An aspartate in a loop, with a valine beside it and mostly nonpolar side chains elsewhere in the site, marks the surface in question on the assimilatory nitrite reductase [NAD(P)H] small subunit from Paenibacillaceae. The binder is a nanobody of 113 residues. Every structure and binding effect described here is a prediction, and nothing has been measured.

Target sequence: MLHPVAEQLVCFYEIGNIDDFPKKVGRVVCVEETEVALFRLDDDQFYAVANRNPHPRGGTLVDGIVSDLFLYDPLYDWKISLVDGTVQAPDRGQVEVYPVVVEGKTVKLGLPACDNFLS

Starting nanobody: EVQLVESGGGVVQPGGSLRLSCVASRINIEYNFMAWYRQTPGNQRDWLATIQVFDNTIYADSVKGRFTVSRDNAKNTVYLQMNSLRPEDTALYYCRDIVRQYWGQGTLVTVSS

The two are predicted to dock like this:
Amino acid sequence: MLHPVAEQLVCFYEIGNIDDFPKKVGRVVCVEETEVALFRLDDDQFYAVANRNPHPRGGTLVDGIVSDLFLYDPLYDWKISLVDGTVQAPDRGQVEVYPVVVEGKTVKLGLPACDNFLS
Amino acid sequence: EVQLVESGGGVVQPGGSLRLSCVASRINIEYNFMAWYRQTPGNQRDWLATIQVFDNTIYADSVKGRFTVSRDNAKNTVYLQMNSLRPEDTALYYCRDIVRQYWGQGTLVTVSS
Repeated sequence: MLHPVAEQLVCFYEIGNIDDFPKKVGRVVCVEETEVALFRLDDDQFYAVANRNPHPRGGTLVDGIVSDLFLYDPLYDWKISLVDGTVQAPDRGQVEVYPVVVEGKTVKLGLPACDNFLS
Repeated sequence: EVQLVESGGGVVQPGGSLRLSCVASRINIEYNFMAWYRQTPGNQRDWLATIQVFDNTIYADSVKGRFTVSRDNAKNTVYLQMNSLRPEDTALYYCRDIVRQYWGQGTLVTVSS
């Protein structure tokens, strides 16, 4: 054993066709028991966040309103960056984000790889 | 352990350029979201730029057109090319693995005449 275990941290799963996802409307996607809120924006880019509201009272995010690169949650009007999952001031919080890629018309969601390092 | 190490900071005159580097160890940046932030004393870290899978890039309005994020997967390194630097760009610059939420320790950029 000369080196640590493999470093591939993200596995990609096919989740549908680009045409399955209306612009600016959130869609729930479940892969490997992870529930994700997926958003297709006007530039045909996709953004994915955990479908779990970071607010202490909980809830989901999928029904939130998207403006520019921000998601306004449907219950508490927290402003959340779709780019990095951070809740914007004056509120505080963090939502996990996931990569999304489009290959041809196929949409794929990246999740943490099952291959990991044990420290 | 996972580490992100930034370098390339320094003192530069207004209008100048710097290229920052972020070398990652024990994680693969190729299928990950890597980002740059900066922080001034007394303030939260401000997001600047993100490079996603297949080199899709997104920029904050404050740096769009002046900063360029890129990466070299063979060197497991993310870069931030900063052009037309202004005194208000003076800050501690951080590299971040957004998906895993790892941060680097930062590299200082000072823009002064």

Residues are numbered sequentially along each chain, not by an antibody scheme. The aspartate is target D84, and in the starting model it meets binder Y37 from the framework and R96 and I98 from CDR3. CDR1 reaches target E7, F12, Y98 and P99, while CDR2 lies against target F12, Y47, V101 and E103. Each mutant is made from, and compared with, the best design so far, called the incumbent.

R96Q underperforms the starting design in silico. The binder's arginine forms a salt bridge with target D84 and a hydrogen bond to target Q94. Glutamine is shorter and uncharged, so losing the ion pair is a plausible cause, although the mutant has no reliable pose in which to check this.

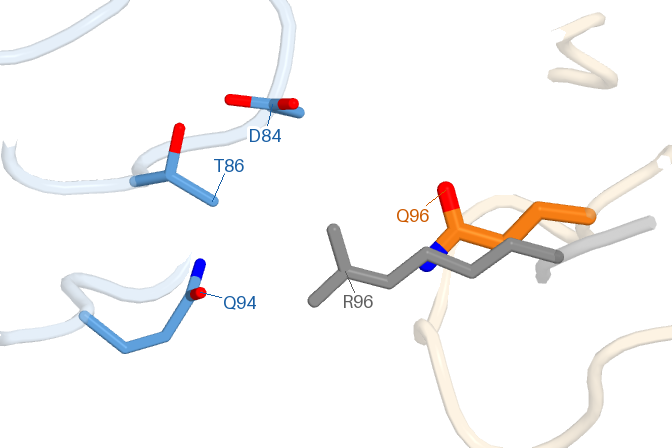
R96Q near target D84, T86 and Q94, with the old side chain in gray, the new one in orange and target residues in blue. Only one of the repeated predictions is pictured each time, with dashes for its possible hydrogen bonds; a bond that most other predictions lack is treated as absent in the text.

Y31T leaves computed binding about the same, and the tyrosine stays. This CDR1 residue rests against target F12, and the threonine mutant cannot be placed with confidence. The contacts do not explain why removing the ring makes so little difference.

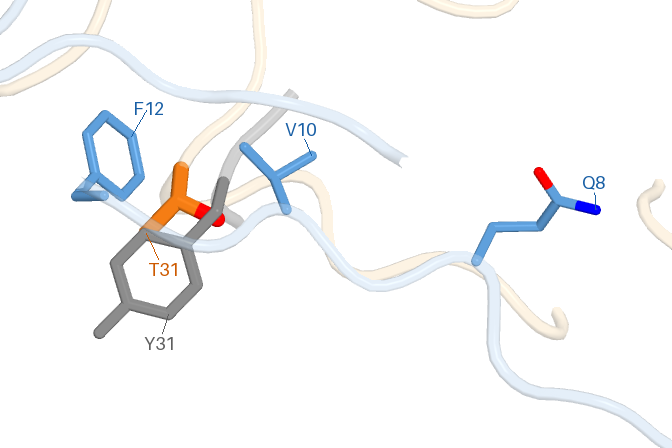
Y31T with target Q8, V10 and F12.

V99A is predicted to diminish binding. The CDR3 valine only grazes target V97 and P99, yet the alanine mutant has no dependable pose. The branched side chain may help shape the loop, since such light contact hardly accounts for the loss.

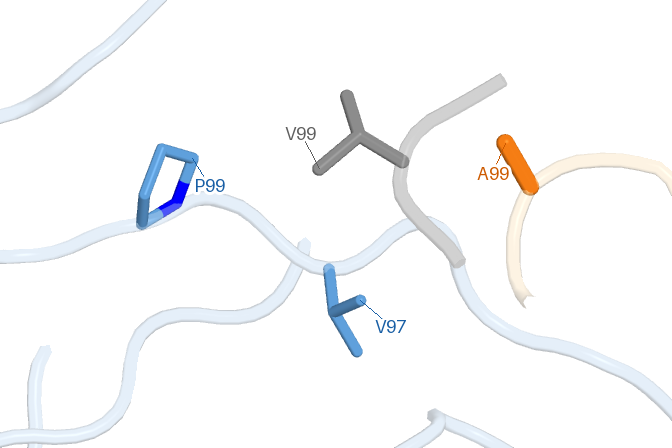
V99A beside target V97 and P99.

With I98E, computed binding goes down. The binder's isoleucine lies against target D84, so a glutamate here would probably bring two negative charges together. That remains an inference, as the mutant's placement is uncertain.

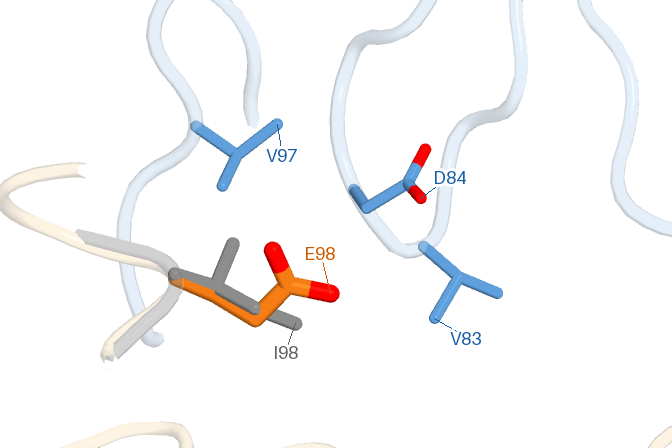
I98E laid onto the earlier design's pose, with target V83, D84 and V97.

I98K is also expected to be a weaker binder. Lysine could in principle pair with target D84, but no convincing complex emerges. With both charges faring poorly, the likelier reading is that this position needs the nonpolar bulk of isoleucine.

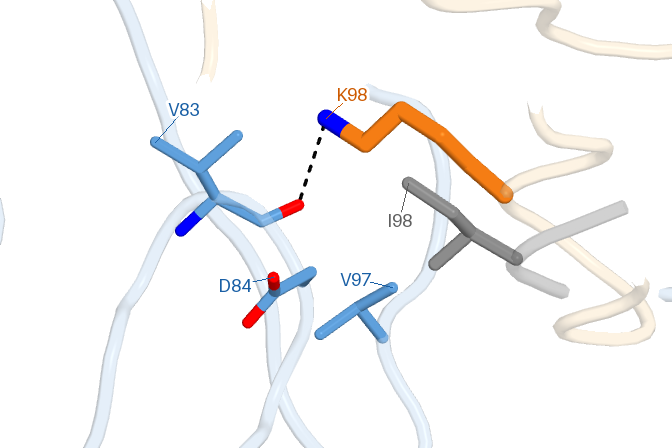
I98K with target V83, D84 and V97.

I58H is predicted to bind more weakly. In CDR2, the isoleucine sits against the ring of target Y47. A flat, more polar histidine may suit that spot less well, though the modelled complex is too uncertain to show how.

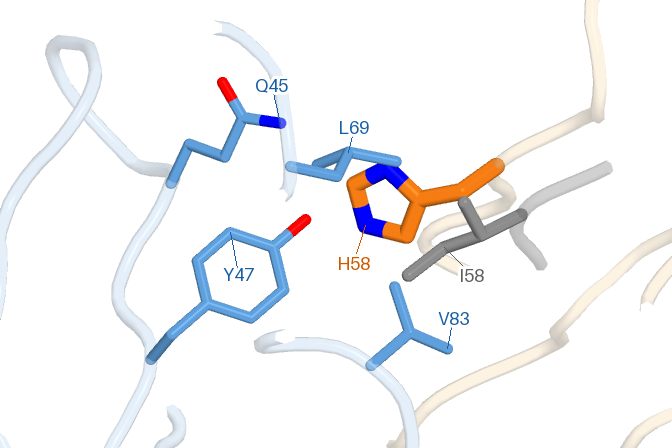
I58H among target Q45, Y47, L69 and V83.

F54Q outperforms the starting design in silico and becomes the incumbent. The CDR2 phenylalanine contacts V101 and E103 on a target strand, and glutamine keeps only the contact with V101. A polar amide may be easier to accommodate near the acidic E103 than a hydrophobic ring is.

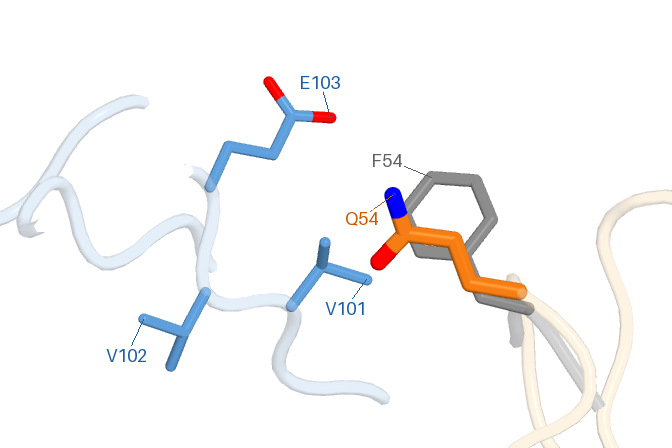
F54Q alongside target V101, V102 and E103.

R100F is predicted to boost binding greatly and is carried forward with F54Q. In the incumbent, this CDR3 arginine hydrogen-bonds to target Q8 and leans on target P112. Phenylalanine gives up the hydrogen bond but spreads across target Q8, L9, V10 and P112. Covering this largely nonpolar patch with a ring in place of a charged group probably accounts for the gain.

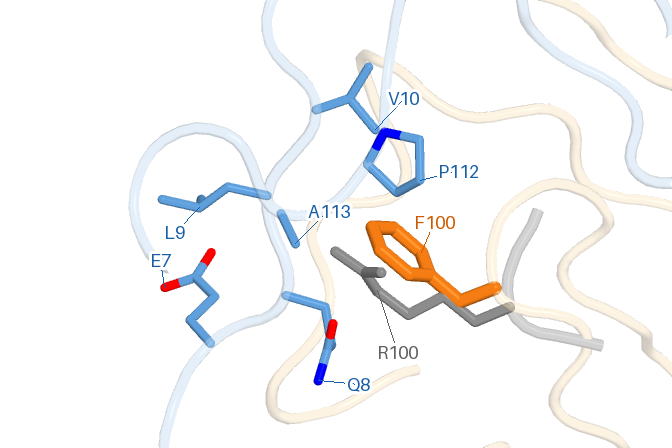
R100F with target Q8, L9, V10 and P112.

Computed binding goes up sharply with F33N, making F54Q+R100F+F33N the incumbent. The CDR1 phenylalanine touches target V97 and P99, whereas asparagine touches only P99. New contacts appear elsewhere, between binder I27 and target Q8 and between binder V53 and target P99. This suggests that the smaller side chain lets neighbouring parts of the nanobody settle closer.

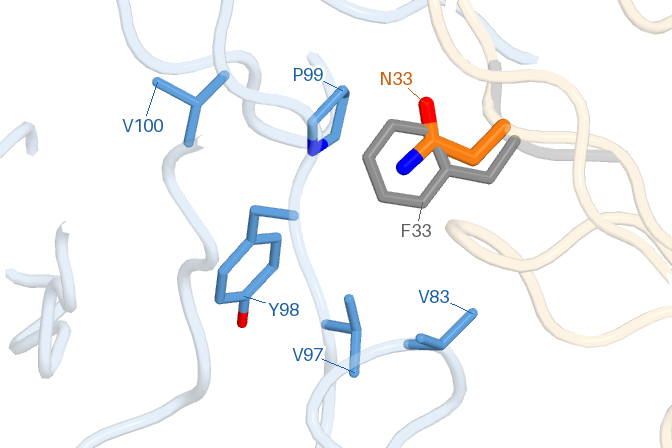
F33N near target V97, Y98 and P99.

Q101S is predicted to bind about as tightly as the incumbent and is not kept. Serine loses the glutamine's contact with target Q94. Meanwhile, binder R96 trades its hydrogen bond to Q94 for a salt bridge with target D84, which the incumbent no longer has, and binder Y102 comes to rest on target Q8. These shifts may offset one another.

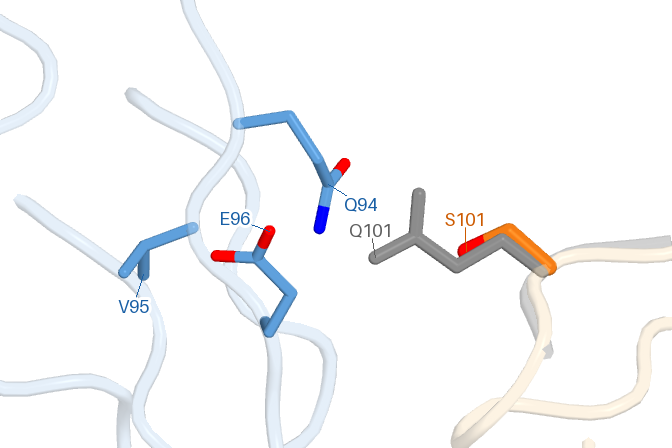
Q101S beside target Q94, V95 and E96.

N28I makes no clear difference in silico, so the incumbent stands. The CDR1 asparagine brushes target E7 and Q8, and isoleucine is just as loosely engaged with target Q8 and L9. The added hydrophobic surface apparently finds little to cover.

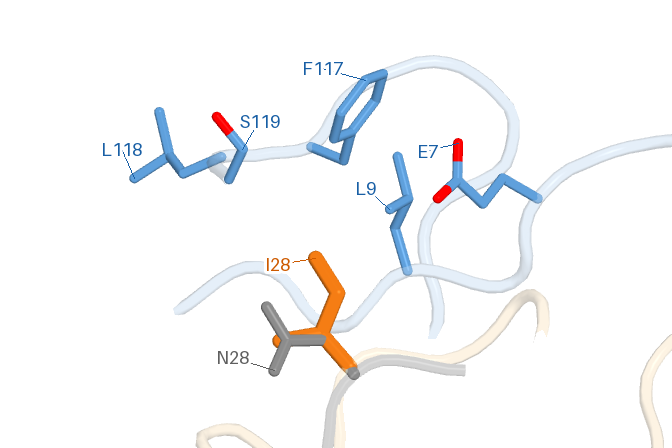
N28I with target E7, L9, F117, L118 and S119.

With Y102W, computed binding holds steady, and the mutation is not adopted. The binder's tyrosine only skims target Q8, while tryptophan lies against it and forms a hydrogen bond. Binder I27 loses its own contact with Q8, however, so one interaction may simply replace another.

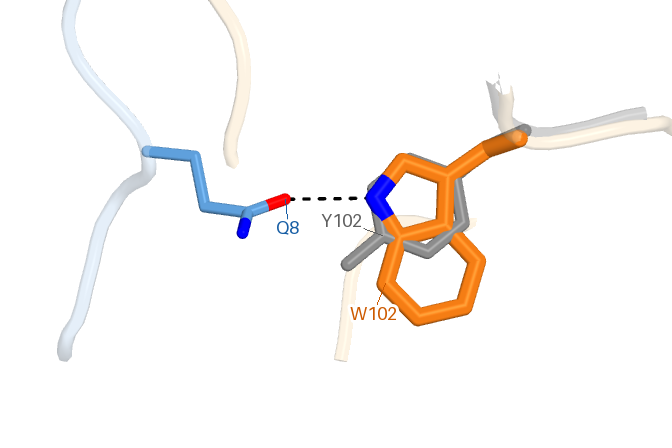
Y102W next to target Q8.

I58V performs on a par with the incumbent in silico, and isoleucine remains. The shorter valine keeps the contact with target V83 and exchanges target Y47 for L69. Taken with the histidine mutant, this suggests that a branched aliphatic side chain matters more here than its exact length.

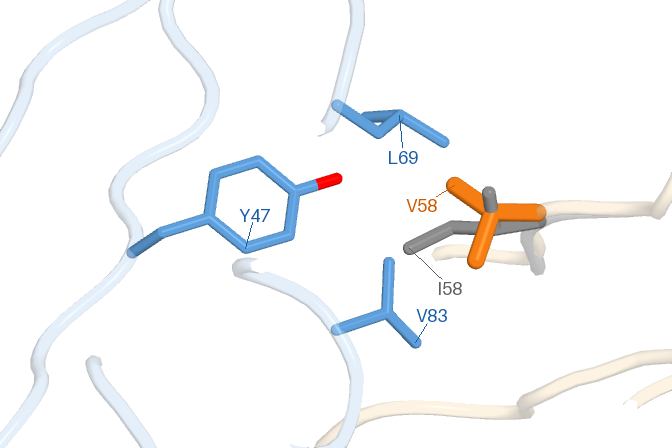
I58V among target Y47, L69 and V83.

N56A is expected to be neither a stronger nor a weaker binder and is set aside. The CDR2 asparagine hydrogen-bonds to target Q45, while alanine makes no lasting contact. Binder Y102 gains a hydrogen bond to target Q8, which may compensate, or the original bond may be worth little in competition with water.

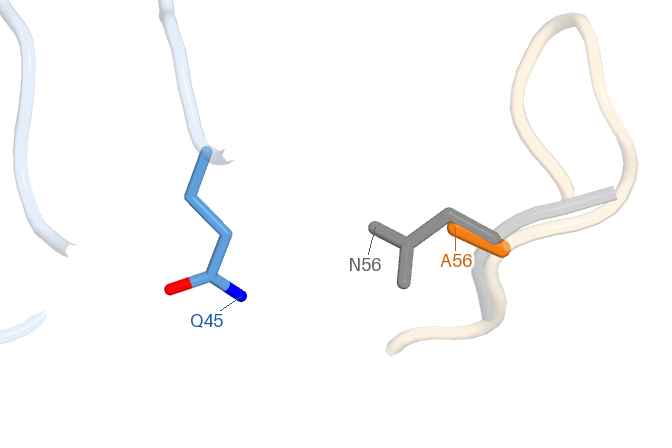
N56A next to target Q45.

R26G has little effect on predicted binding, and the incumbent is unchanged. Removing the CDR1 arginine side chain takes away both its packing against target V5 and its hydrogen bond to that residue's backbone. The hydrogen bond between the binder's main chain and that of target Q8 survives, and may be the more useful part of this contact.

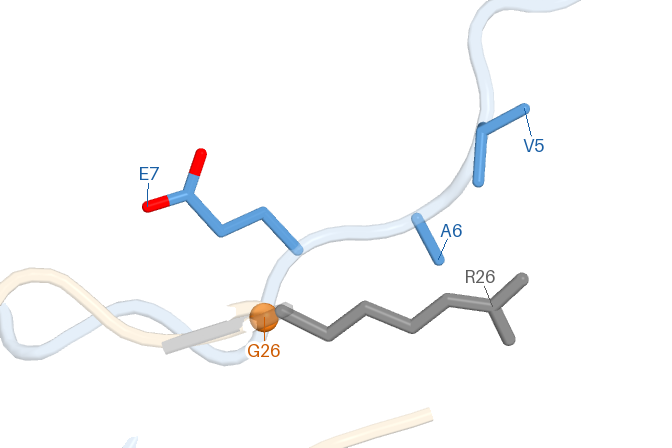
R26G with target V5, A6 and E7.

Computed binding stays level with N28T, which is not carried forward. Threonine forms a hydrogen bond to target E7, where the binder's asparagine makes only glancing contact. The new bond may do no more than repay the cost of displacing water from the glutamate.

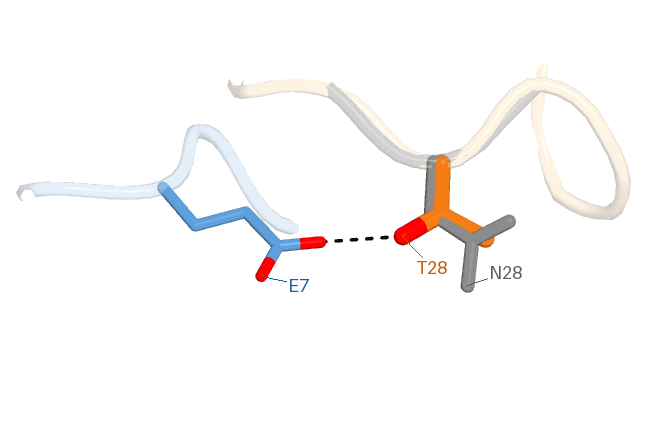
N28T beside target E7.

N28R likewise matches the incumbent in silico without replacing it. The arginine lies against target E7, but no salt bridge appears despite the opposite charges. Nonpolar, small polar and positive replacements all fare alike, so binder position 28 seems to contribute little.

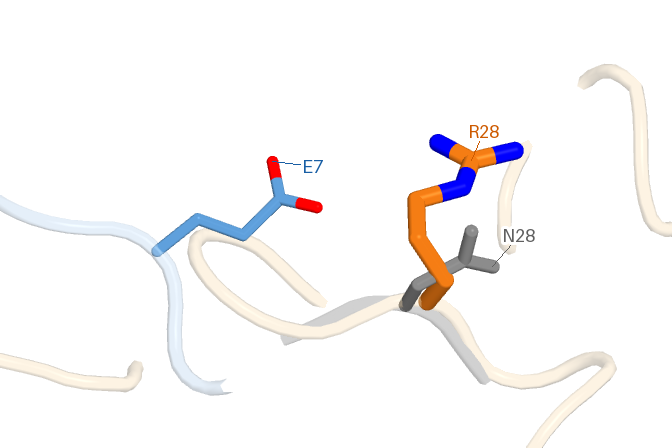
N28R beside target E7.

I98K, now made on the triple mutant, is predicted to bind far more weakly. Lysine preserves the isoleucine's contacts with target D84 and V97 and adds a hydrogen bond to the D84 backbone, but forms no salt bridge. Around it, binder Y37 stops packing against D84, and binder R96 and Q101 lose their contacts with target Q94. The long, charged side chain appears to unsettle this whole region.

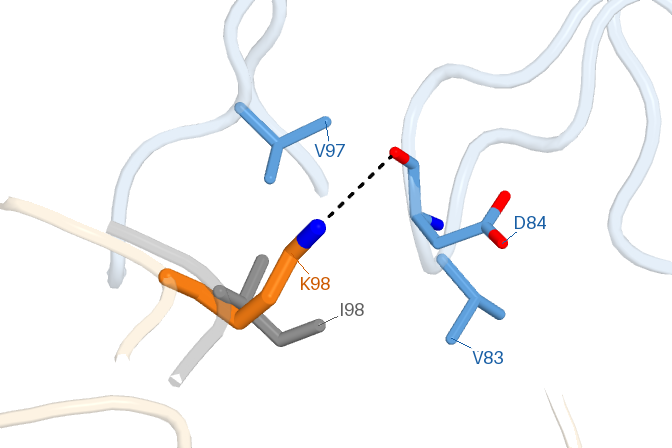
I98K near target V83, D84 and V97.

F100R, which restores the starting residue, underperforms the incumbent by a wide margin in silico. Of the ring's contacts with target Q8, L9, V10 and P112, arginine retains only P112, and binder V2 and I27 also come away from Q8. The reversal supports the view that the phenylalanine remains important with F33N present.

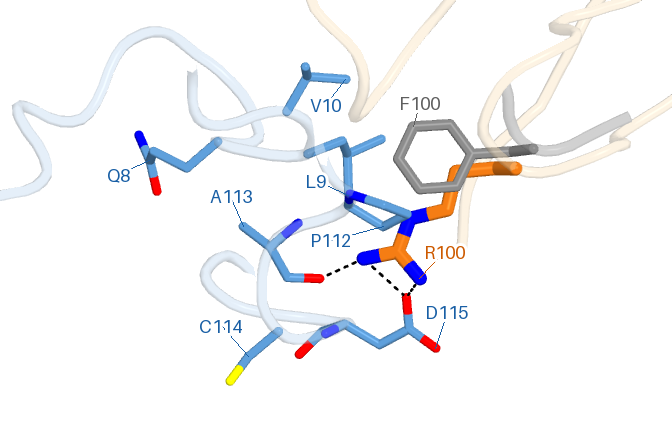
F100R with target Q8, L9, V10 and P112.

The best design overall is F33N+F54Q+R100F. It is predicted to bind far more tightly than the starting nanobody, and its interface is modelled with confidence.

Final sequence: EVQLVESGGGVVQPGGSLRLSCVASRINIEYNNMAWYRQTPGNQRDWLATIQVQDNTIYADSVKGRFTVSRDNAKNTVYLQMNSLRPEDTALYYCRDIVFQYWGQGTLVTVSS

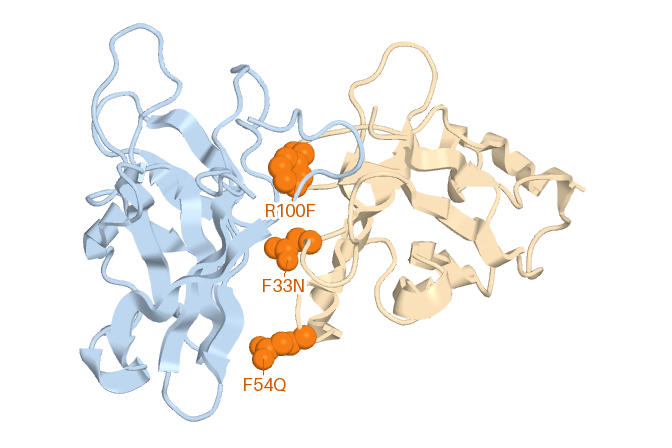
The whole final complex, with the target in pale blue, the binder in pale orange and the side chains of F33N+F54Q+R100F as orange spheres.

The predictions favor a binder with a nonpolar core in CDR3: isoleucine at 98 against target D84 and V97, valine at 99 against target V10, P99 and P112, and phenylalanine at 100 across target Q8, L9, V10 and P112. Beside that core they favor arginine at 96, within reach of target D84 or Q94. Binder Y37 also engages D84, though no mutant tests it. A branched aliphatic residue suits binder position 58, near target V83. Aromatic bulk is not favored everywhere, since asparagine does better than phenylalanine at binder position 33, over target P99. So does glutamine at 54, which in the final model rests on target V101 and hydrogen-bonds to the backbone of target V102.

In the binder, the predictions argue against either charge at 98, arginine at 100, alanine at 99, glutamine at 96 and histidine at 58. Binder positions 26, 28, 31, 56, 101 and 102 tolerate the replacements tried, and an added hydrogen bond to target E7 or Q8 brings no clear gain in computed binding.